Mutating a minibinder against a YdeI/OmpD-associated family protein

The target was a YdeI/OmpD-associated family protein from Bacteroidales.

Target sequence: MEVTLLLDIDSREELYRWFVENHGTVGDFWLRVNRAAEDCPGVIRYVDAVEVALCFGWIDSTMKRIDDGKAVQHFTPRRKGCNWCEHNVERCRRLIRRGEMTPAGLAVIPDLDPAHFVFEDWVLAAIRADRKAWKFFRSLPENYRRIKIDRIQHYKHTGRTDYAEKTLQKFISDCHDGRIQPGWSDFGRLENY

Starting binder sequence: GDEELSRAARQMSMMSAANVRKYVSLMIYVLPDEDIREVLKRAYRIAPEELKPVVREELAKFT

This is the structural model for those sequences.
Amino acid sequence: MEVTLLLDIDSREELYRWFVENHGTVGDFWLRVNRAAEDCPGVIRYVDAVEVALCFGWIDSTMKRIDDGKAVQHFTPRRKGCNWCEHNVERCRRLIRRGEMTPAGLAVIPDLDPAHFVFEDWVLAAIRADRKAWKFFRSLPENYRRIKIDRIQHYKHTGRTDYAEKTLQKFISDCHDGRIQPGWSDFGRLENY
Amino acid sequence: GDEELSRAARQMSMMSAANVRKYVSLMIYVLPDEDIREVLKRAYRIAPEELKPVVREELAKFT
């Protein structure tokens, strides 16, 4: 995909202000982001860019990798009625709590009731079959459980059944060993808000 | 925190009546009733006159 508009923005605050002025008139843009845990001066964190985009009803899409942990990330307006992953739903819960969600973002946000998330029987049965994994799974934060299980269920729903099973078995093995998988908490942001 | 409540109130004051109702319905999943009441009170003070009736209506649900 050709890079059409590459923003020269390196902070959450500057990106938020840019969105205030531009979210309704610009069709898409690209932005250099840092996806690594280690901070990179002069490059906005990927999670900050995603959060700001969500505030205005936008979503990250494809990317072009530059090097380890850095990419040029594409952002586009979110279409109404598009599927929402639980990770982004949870981000929206936090953004509402922070007062950062704008009317533009609100217009496309789905239902946020966590009780409406369905843990499907086939996943629960597989976890329950390993008694040690089941005990650990039940002790974990519900948002962690929703985020991880949503990804597994999405693979199956989109026809990637072998990958869904492989991912589920890895998840069960990590639960059995008392291991929390990384990459869910947005570097701790979703653990306490 | 107090800053987060003020930001939420400012956002609410810029919404349509329908969006105020949607916003309140979503806040119940992430804020305690005390904080929702405070957001609504602050939004009421700064909202345009045409929005104040819906903000008051929503606030009444938390009294």

All structures and binding effects described here were inferred by computation rather than observed in experiments.

The first candidate carried Gln11Tyr, and in its presence predicted binding appeared diminished. In the binder's first helix, Gln11 had hydrogen-bonded to target Tyr16 and rested against Met101 and Thr102. Tyrosine kept the hydrogen bond but traded Met101 for Pro103, suggesting that a rigid ring suited this target loop less well than a slim, flexible amide.

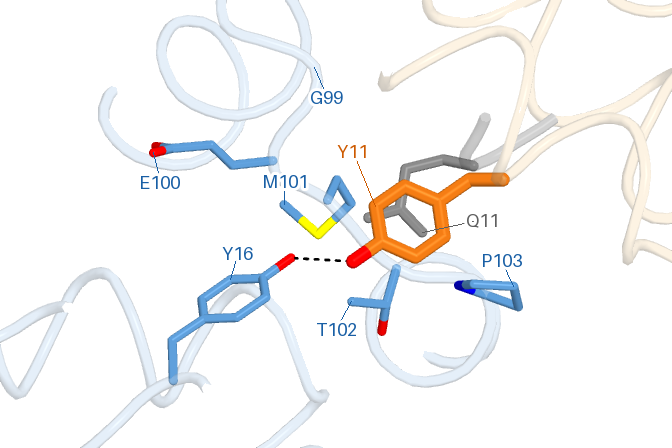
Gln11Tyr near target Tyr16, Met101, Thr102 and Pro103, with the old side chain in gray, the new one in orange and target residues in blue. Only one of the repeated predictions is pictured each time, with dashes for its possible hydrogen bonds; some don't hold up in repeat predictions, and the text doesn't count them.

Tyr23His, in the binder's second helix, was a predicted loss for binding. Tyrosine had lain against target Ile96 and Leu106, whereas histidine reached only Leu106. The smaller, more polar ring probably covered these hydrophobic side chains less effectively.

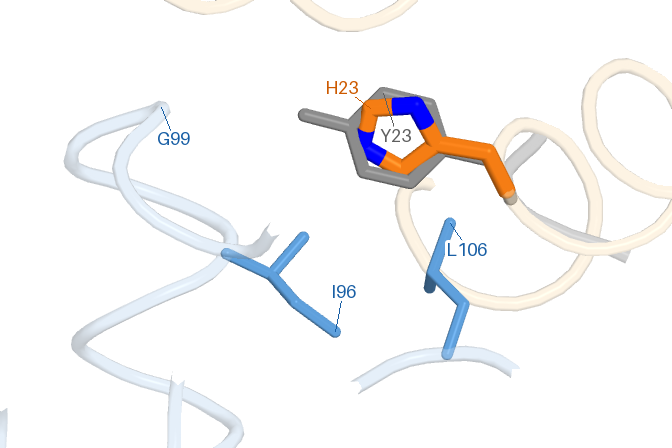
Tyr23His beside target Ile96 and Leu106.

What Leu26Phe did, basically, was leave modelled binding about as it was. On the same helix, leucine had contacted target Ile96 and Leu112. Phenylalanine added Leu106 and Ile109, but binder Lys22 lost its hydrogen bond to the backbone of target Ile109, perhaps cancelling the benefit. The starting sequence remained the working design.

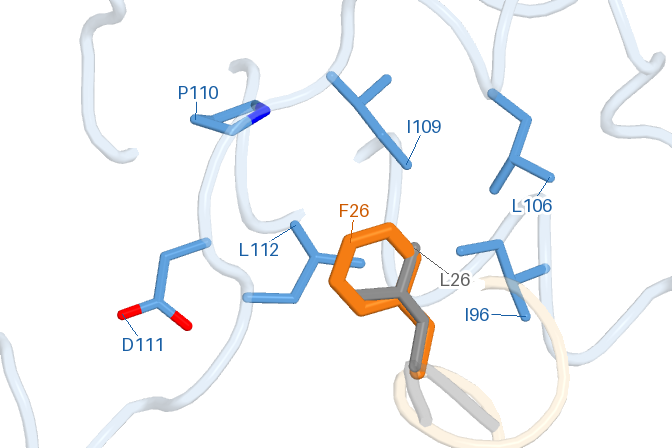
Leu26Phe among target Ile96, Leu106, Ile109 and Leu112.

With Ala8Trp, predicted binding appeared greatly diminished. Ala8, in the first helix, had only grazed target Gly99, and the tryptophan candidate could not be placed reliably on the target. A light contact need not mean spare room, and alanine may have fitted because it was small.

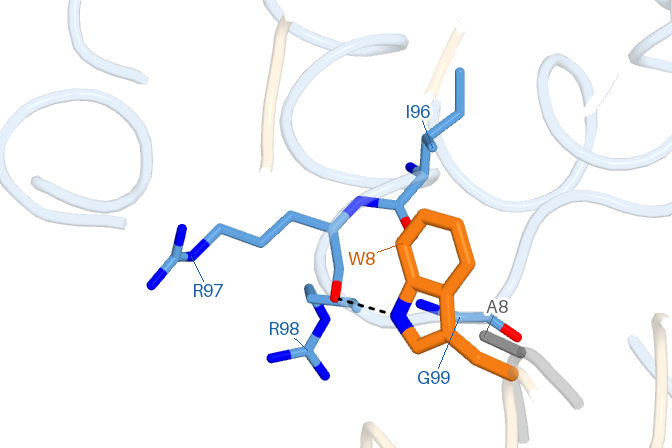
Ala8Trp near target Arg98 and Gly99.

Gln11His+Leu26Ile was a large predicted loss for binding. It altered both the binder's link to target Tyr16 and its packing against target Ile96 and Leu112. No dependable bound arrangement emerged, and this candidate alone could not show which mutation was responsible.

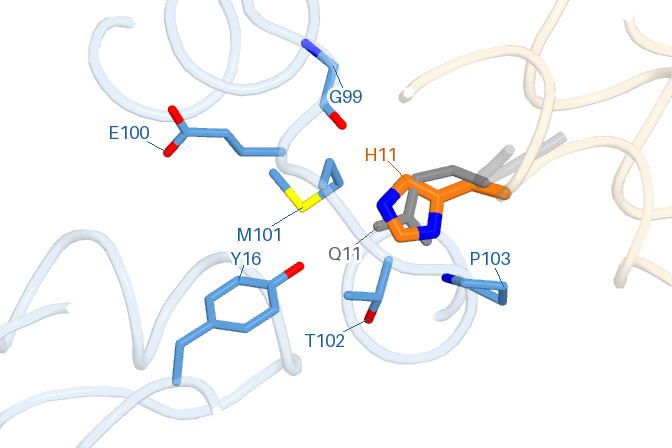
Gln11His, one of the paired mutations, near target Tyr16, Met101 and Thr102.

Met14Lys+Glu50Ser basically left computed binding unchanged, and was not kept. At the end of the first helix, methionine and lysine alike only brushed target Pro103. Position 50, in the fourth helix, made no lasting contact with either side chain. Both sites seemed peripheral enough to tolerate a change of charge.

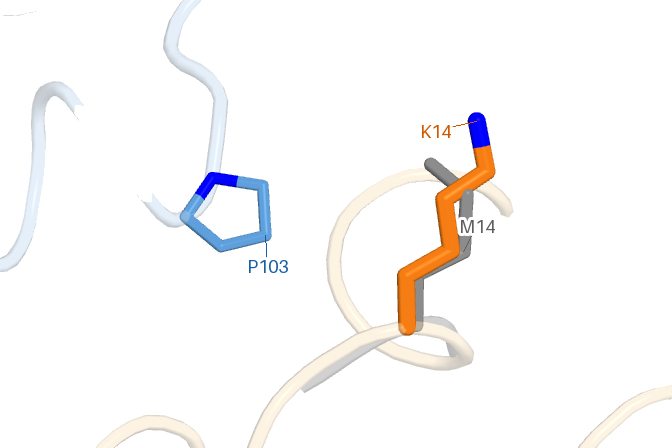
Met14Lys near target Pro103.

In the presence of Arg7Ile, modelled binding appeared much weaker. Arg7, in the first helix, had hydrogen-bonded to the backbone of target Arg98, despite their like charges, and leaned on Gly99. Isoleucine, with no side-chain donor, kept only Gly99. Binder Glu4 gained a salt bridge to target Arg98, but binder Gln11 lost its packing on target Met101 and Thr102, and binder Met15 left target Pro103. The arginine's hydrogen bond may have held this whole stretch in position.

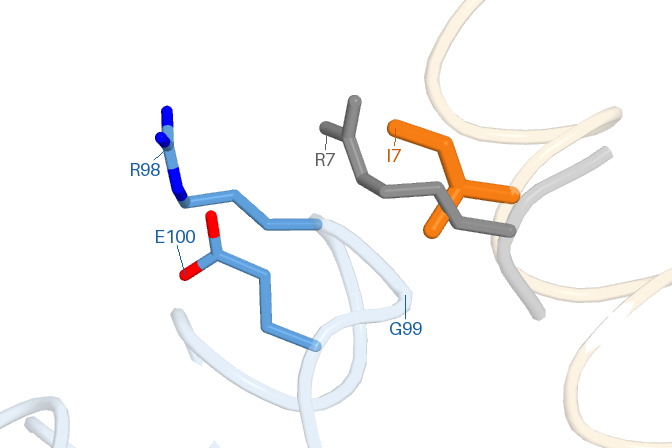
Arg7Ile beside target Arg98 and Gly99.

Lys22Glu was computed to be a major loss for binding. From the second helix, lysine had contacted target Leu106 and hydrogen-bonded to the backbone of Leu106 and Ile109. Glutamate hardly reached Leu106, and binder Met15 again came away from target Pro103. Backbone carbonyl oxygens welcome an ammonium group but repel a carboxylate, which plausibly explained the difference.

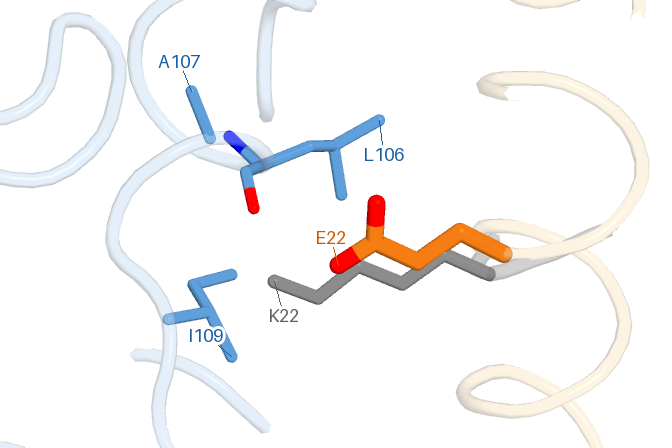
Lys22Glu beside target Leu106 and Ile109.

The predicted effect of Tyr29Phe+Pro53Glu was to leave binding much as it was, so the pair was set aside. In the second helix, Tyr29 had rested on target Leu112, Asp113 and Pro114, and phenylalanine gave up only Pro114. Position 53, in the fourth helix, stayed clear of the target. The tyrosine hydroxyl looked dispensable, although it was not removed in isolation.

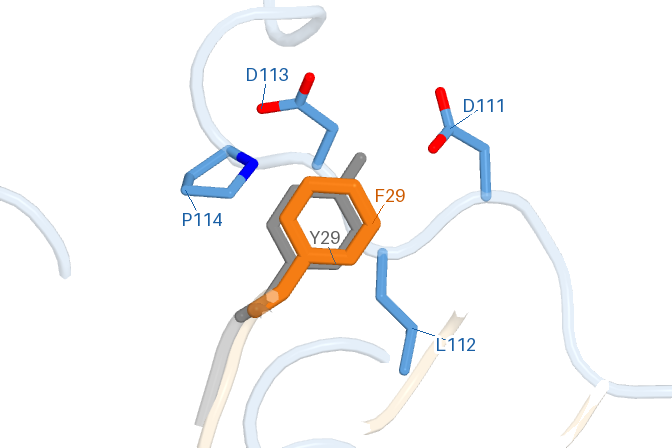
Tyr29Phe beside target Leu112, Asp113 and Pro114.

With Val30Glu, predicted binding appeared sharply reduced. At the end of the second helix, valine had nestled against target Arg93, Ile96 and Arg97, while its backbone hydrogen-bonded to Arg97. Nearby arginines might seem to invite an acid, but the glutamate candidate found no convincing bound position. The site probably required a compact, nonpolar group against Ile96 and the arginines' hydrocarbon stems.

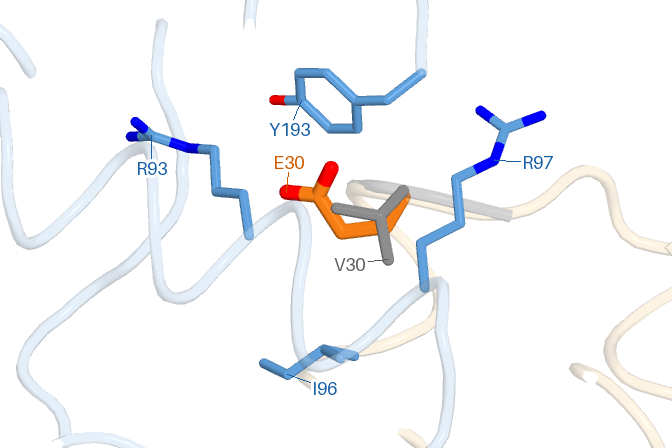
Val30Glu near target Arg93, Ile96 and Arg97.

Arg7Asp+Val30Gln was a severe loss for predicted binding, and its placement on the target was uncertain. Aspartate could not donate Arg7's hydrogen bond to the backbone of target Arg98, while glutamine put a longer, polar group where valine had met target Ile96. Either mutation could have been enough.

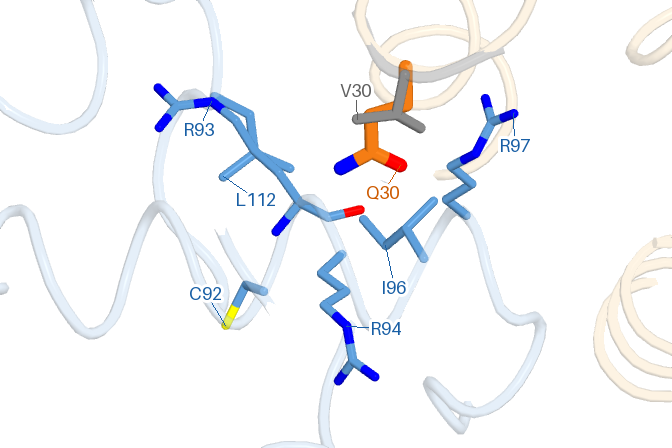
Val30Gln, laid onto the earlier design's pose, near target Arg93, Ile96 and Arg97.

What Val30Trp did was greatly reduce expected binding, again leaving no trustworthy model of the complex. Tryptophan is hydrophobic but far larger than valine, so the space between target Arg93, Ile96 and Arg97 seemed to limit size as well as polarity.

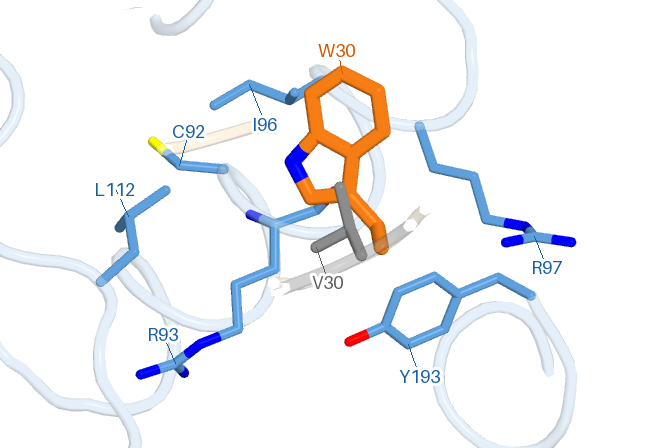
Val30Trp, laid onto the earlier design's pose, near target Arg93, Ile96 and Arg97.

In the presence of Ala8Phe, computed binding appeared far weaker. The alanine's faint contact with target Gly99 gave way to no reliable fit at all. Even a ring smaller than tryptophan's was apparently too much here.

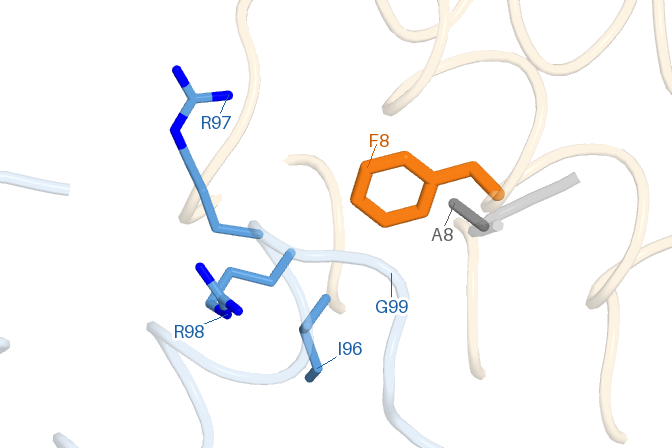
Ala8Phe near target Arg98 and Gly99.

Ala8Lys was a large predicted loss for binding, with no clear bound arrangement either. Lysine is flexible, and its charge may have been unwelcome near target Arg97 and Arg98. However, all three replacements were much bigger than alanine, making crowding the simplest shared explanation.

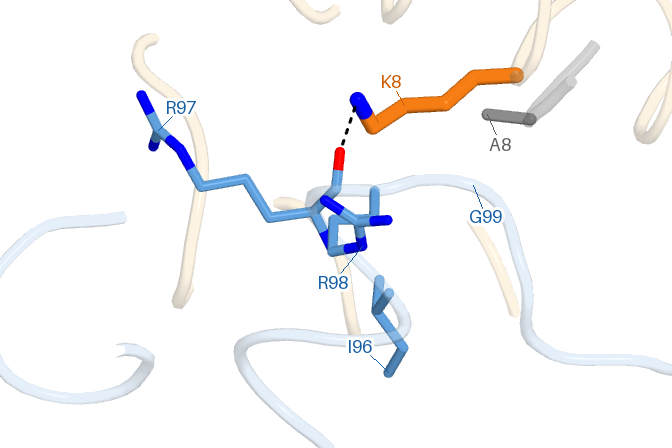
Ala8Lys near target Arg97, Arg98 and Gly99.

Leu26Ile on its own reduced modelled binding. Isoleucine kept target Ile96 and Leu112 and added Ile109, but binder Tyr29 lost target Leu112, and binder Val30 lost target Ile96. Unlike leucine and phenylalanine, isoleucine branches next to the backbone, which may have disturbed how the helix sat. The drop was smaller than with Gln11His+Leu26Ile, implying that the histidine had contributed there.

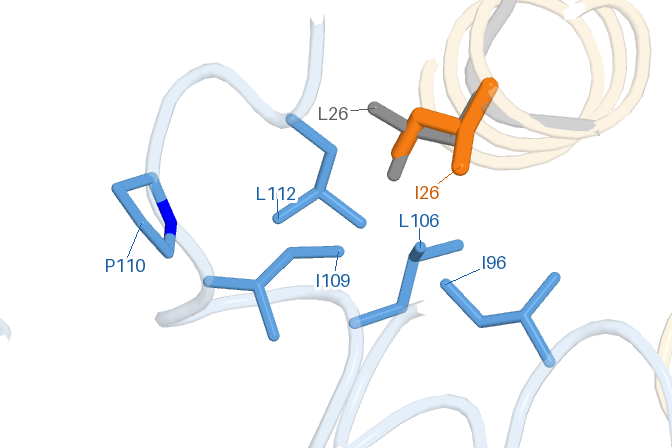
Leu26Ile among target Ile96, Ile109 and Leu112.

With Leu31Met, predicted binding appeared enhanced. In the loop after the second helix, leucine had scarcely reached target Arg97, whereas methionine lay against it. Binder Asp35, in the third helix, also formed a salt bridge with that arginine, while the hydrogen bond to it from binder Val30's backbone disappeared. The longer, unbranched side chain may have helped settle the arginine beside the aspartate. This candidate became the working design.

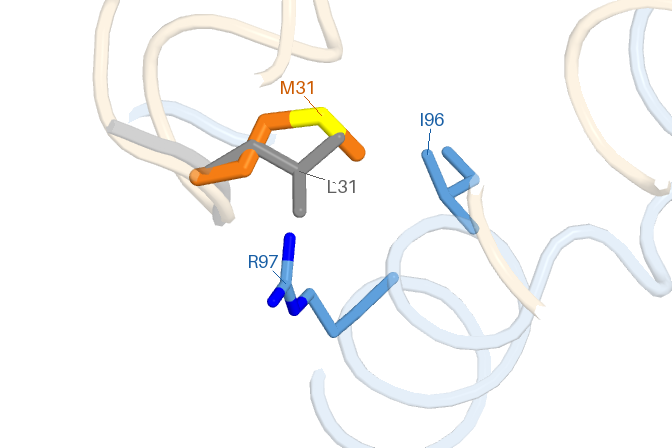
Leu31Met beside target Ile96 and Arg97.

Tyr29Arg, added to that design, was a large loss for computed binding. Tyrosine had contacted target Leu112 and Asp113. Arginine formed a salt bridge with Asp113 but abandoned Leu112, and binder Asp35 lost its bridge to target Arg97. Since phenylalanine had been tolerated, aromatic packing here seemed worth more than a new charge pair.

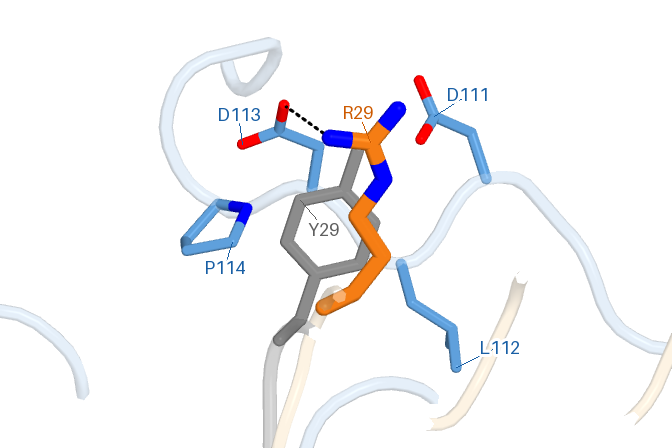
Tyr29Arg beside target Leu112 and Asp113.

What Asn19Asp+Ala43Leu did, basically, was boost predicted binding over the Leu31Met design. Position 19, in the second helix, touched target Leu106 before and after, and position 43, in the third, had no stable target contact. The differences lay elsewhere: binder Glu4 gained salt bridges to target Arg97 and Arg98, and binder Gln11 gained a hydrogen bond to the backbone of target Met101 while leaving Thr102. Binder Lys22 lost its bond to target Ile109. The mutated residues' own contacts did not explain the gain, and neither could be credited alone. Both were carried forward.

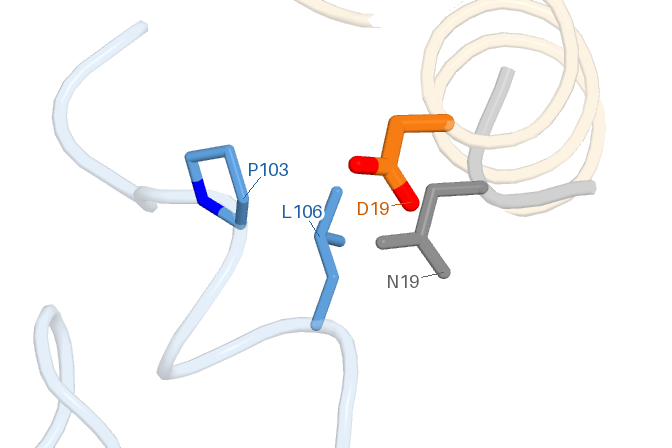
Asn19Asp, one of the paired mutations, near target Pro103 and Leu106.

The best design overall was therefore Asn19Asp+Leu31Met+Ala43Leu. It was predicted to bind far better than the starting sequence, and its interface was modelled with confidence.

Final binder sequence: GDEELSRAARQMSMMSAADVRKYVSLMIYVMPDEDIREVLKRLYRIAPEELKPVVREELAKFT

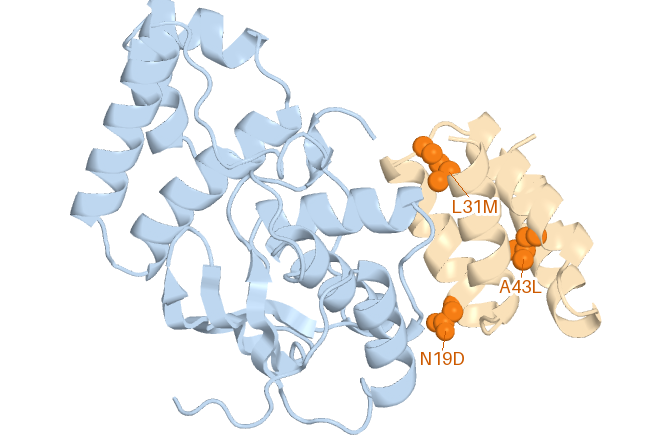
The final complex, with the target in pale blue, the binder in pale orange and the side chains that differ from the start as orange spheres.

Against this target, the predictions favored a well-fitted hydrophobic face over target Ile96, Leu106, Ile109 and Leu112. On the binder, that meant tyrosine at 23, leucine or phenylalanine at 26, an aromatic ring at 29 and compact valine at 30, with Met15 covering target Pro103 and Leu106. They also favored hydrogen-bond donors aimed at the target's backbone: Arg7 for target Arg98, Lys22 for target Leu106, and Gln11 for target Met101 as well as for Tyr16. Target Arg97 was best served by binder Met31 alongside it and the acids Glu4 and Asp35 nearby, although those acids were never varied. Binder Asp19 and Leu43 were favored as a pair.

The predictions argued against enlarging binder Ala8, putting a ring at 11, shrinking Tyr23, branching near the backbone at 26, or placing bulky or polar groups at 30. Above all, they disfavored giving up a backbone hydrogen bond at 7 or 22, or nonpolar packing at 29 or 30, even when the exchange offered a salt bridge.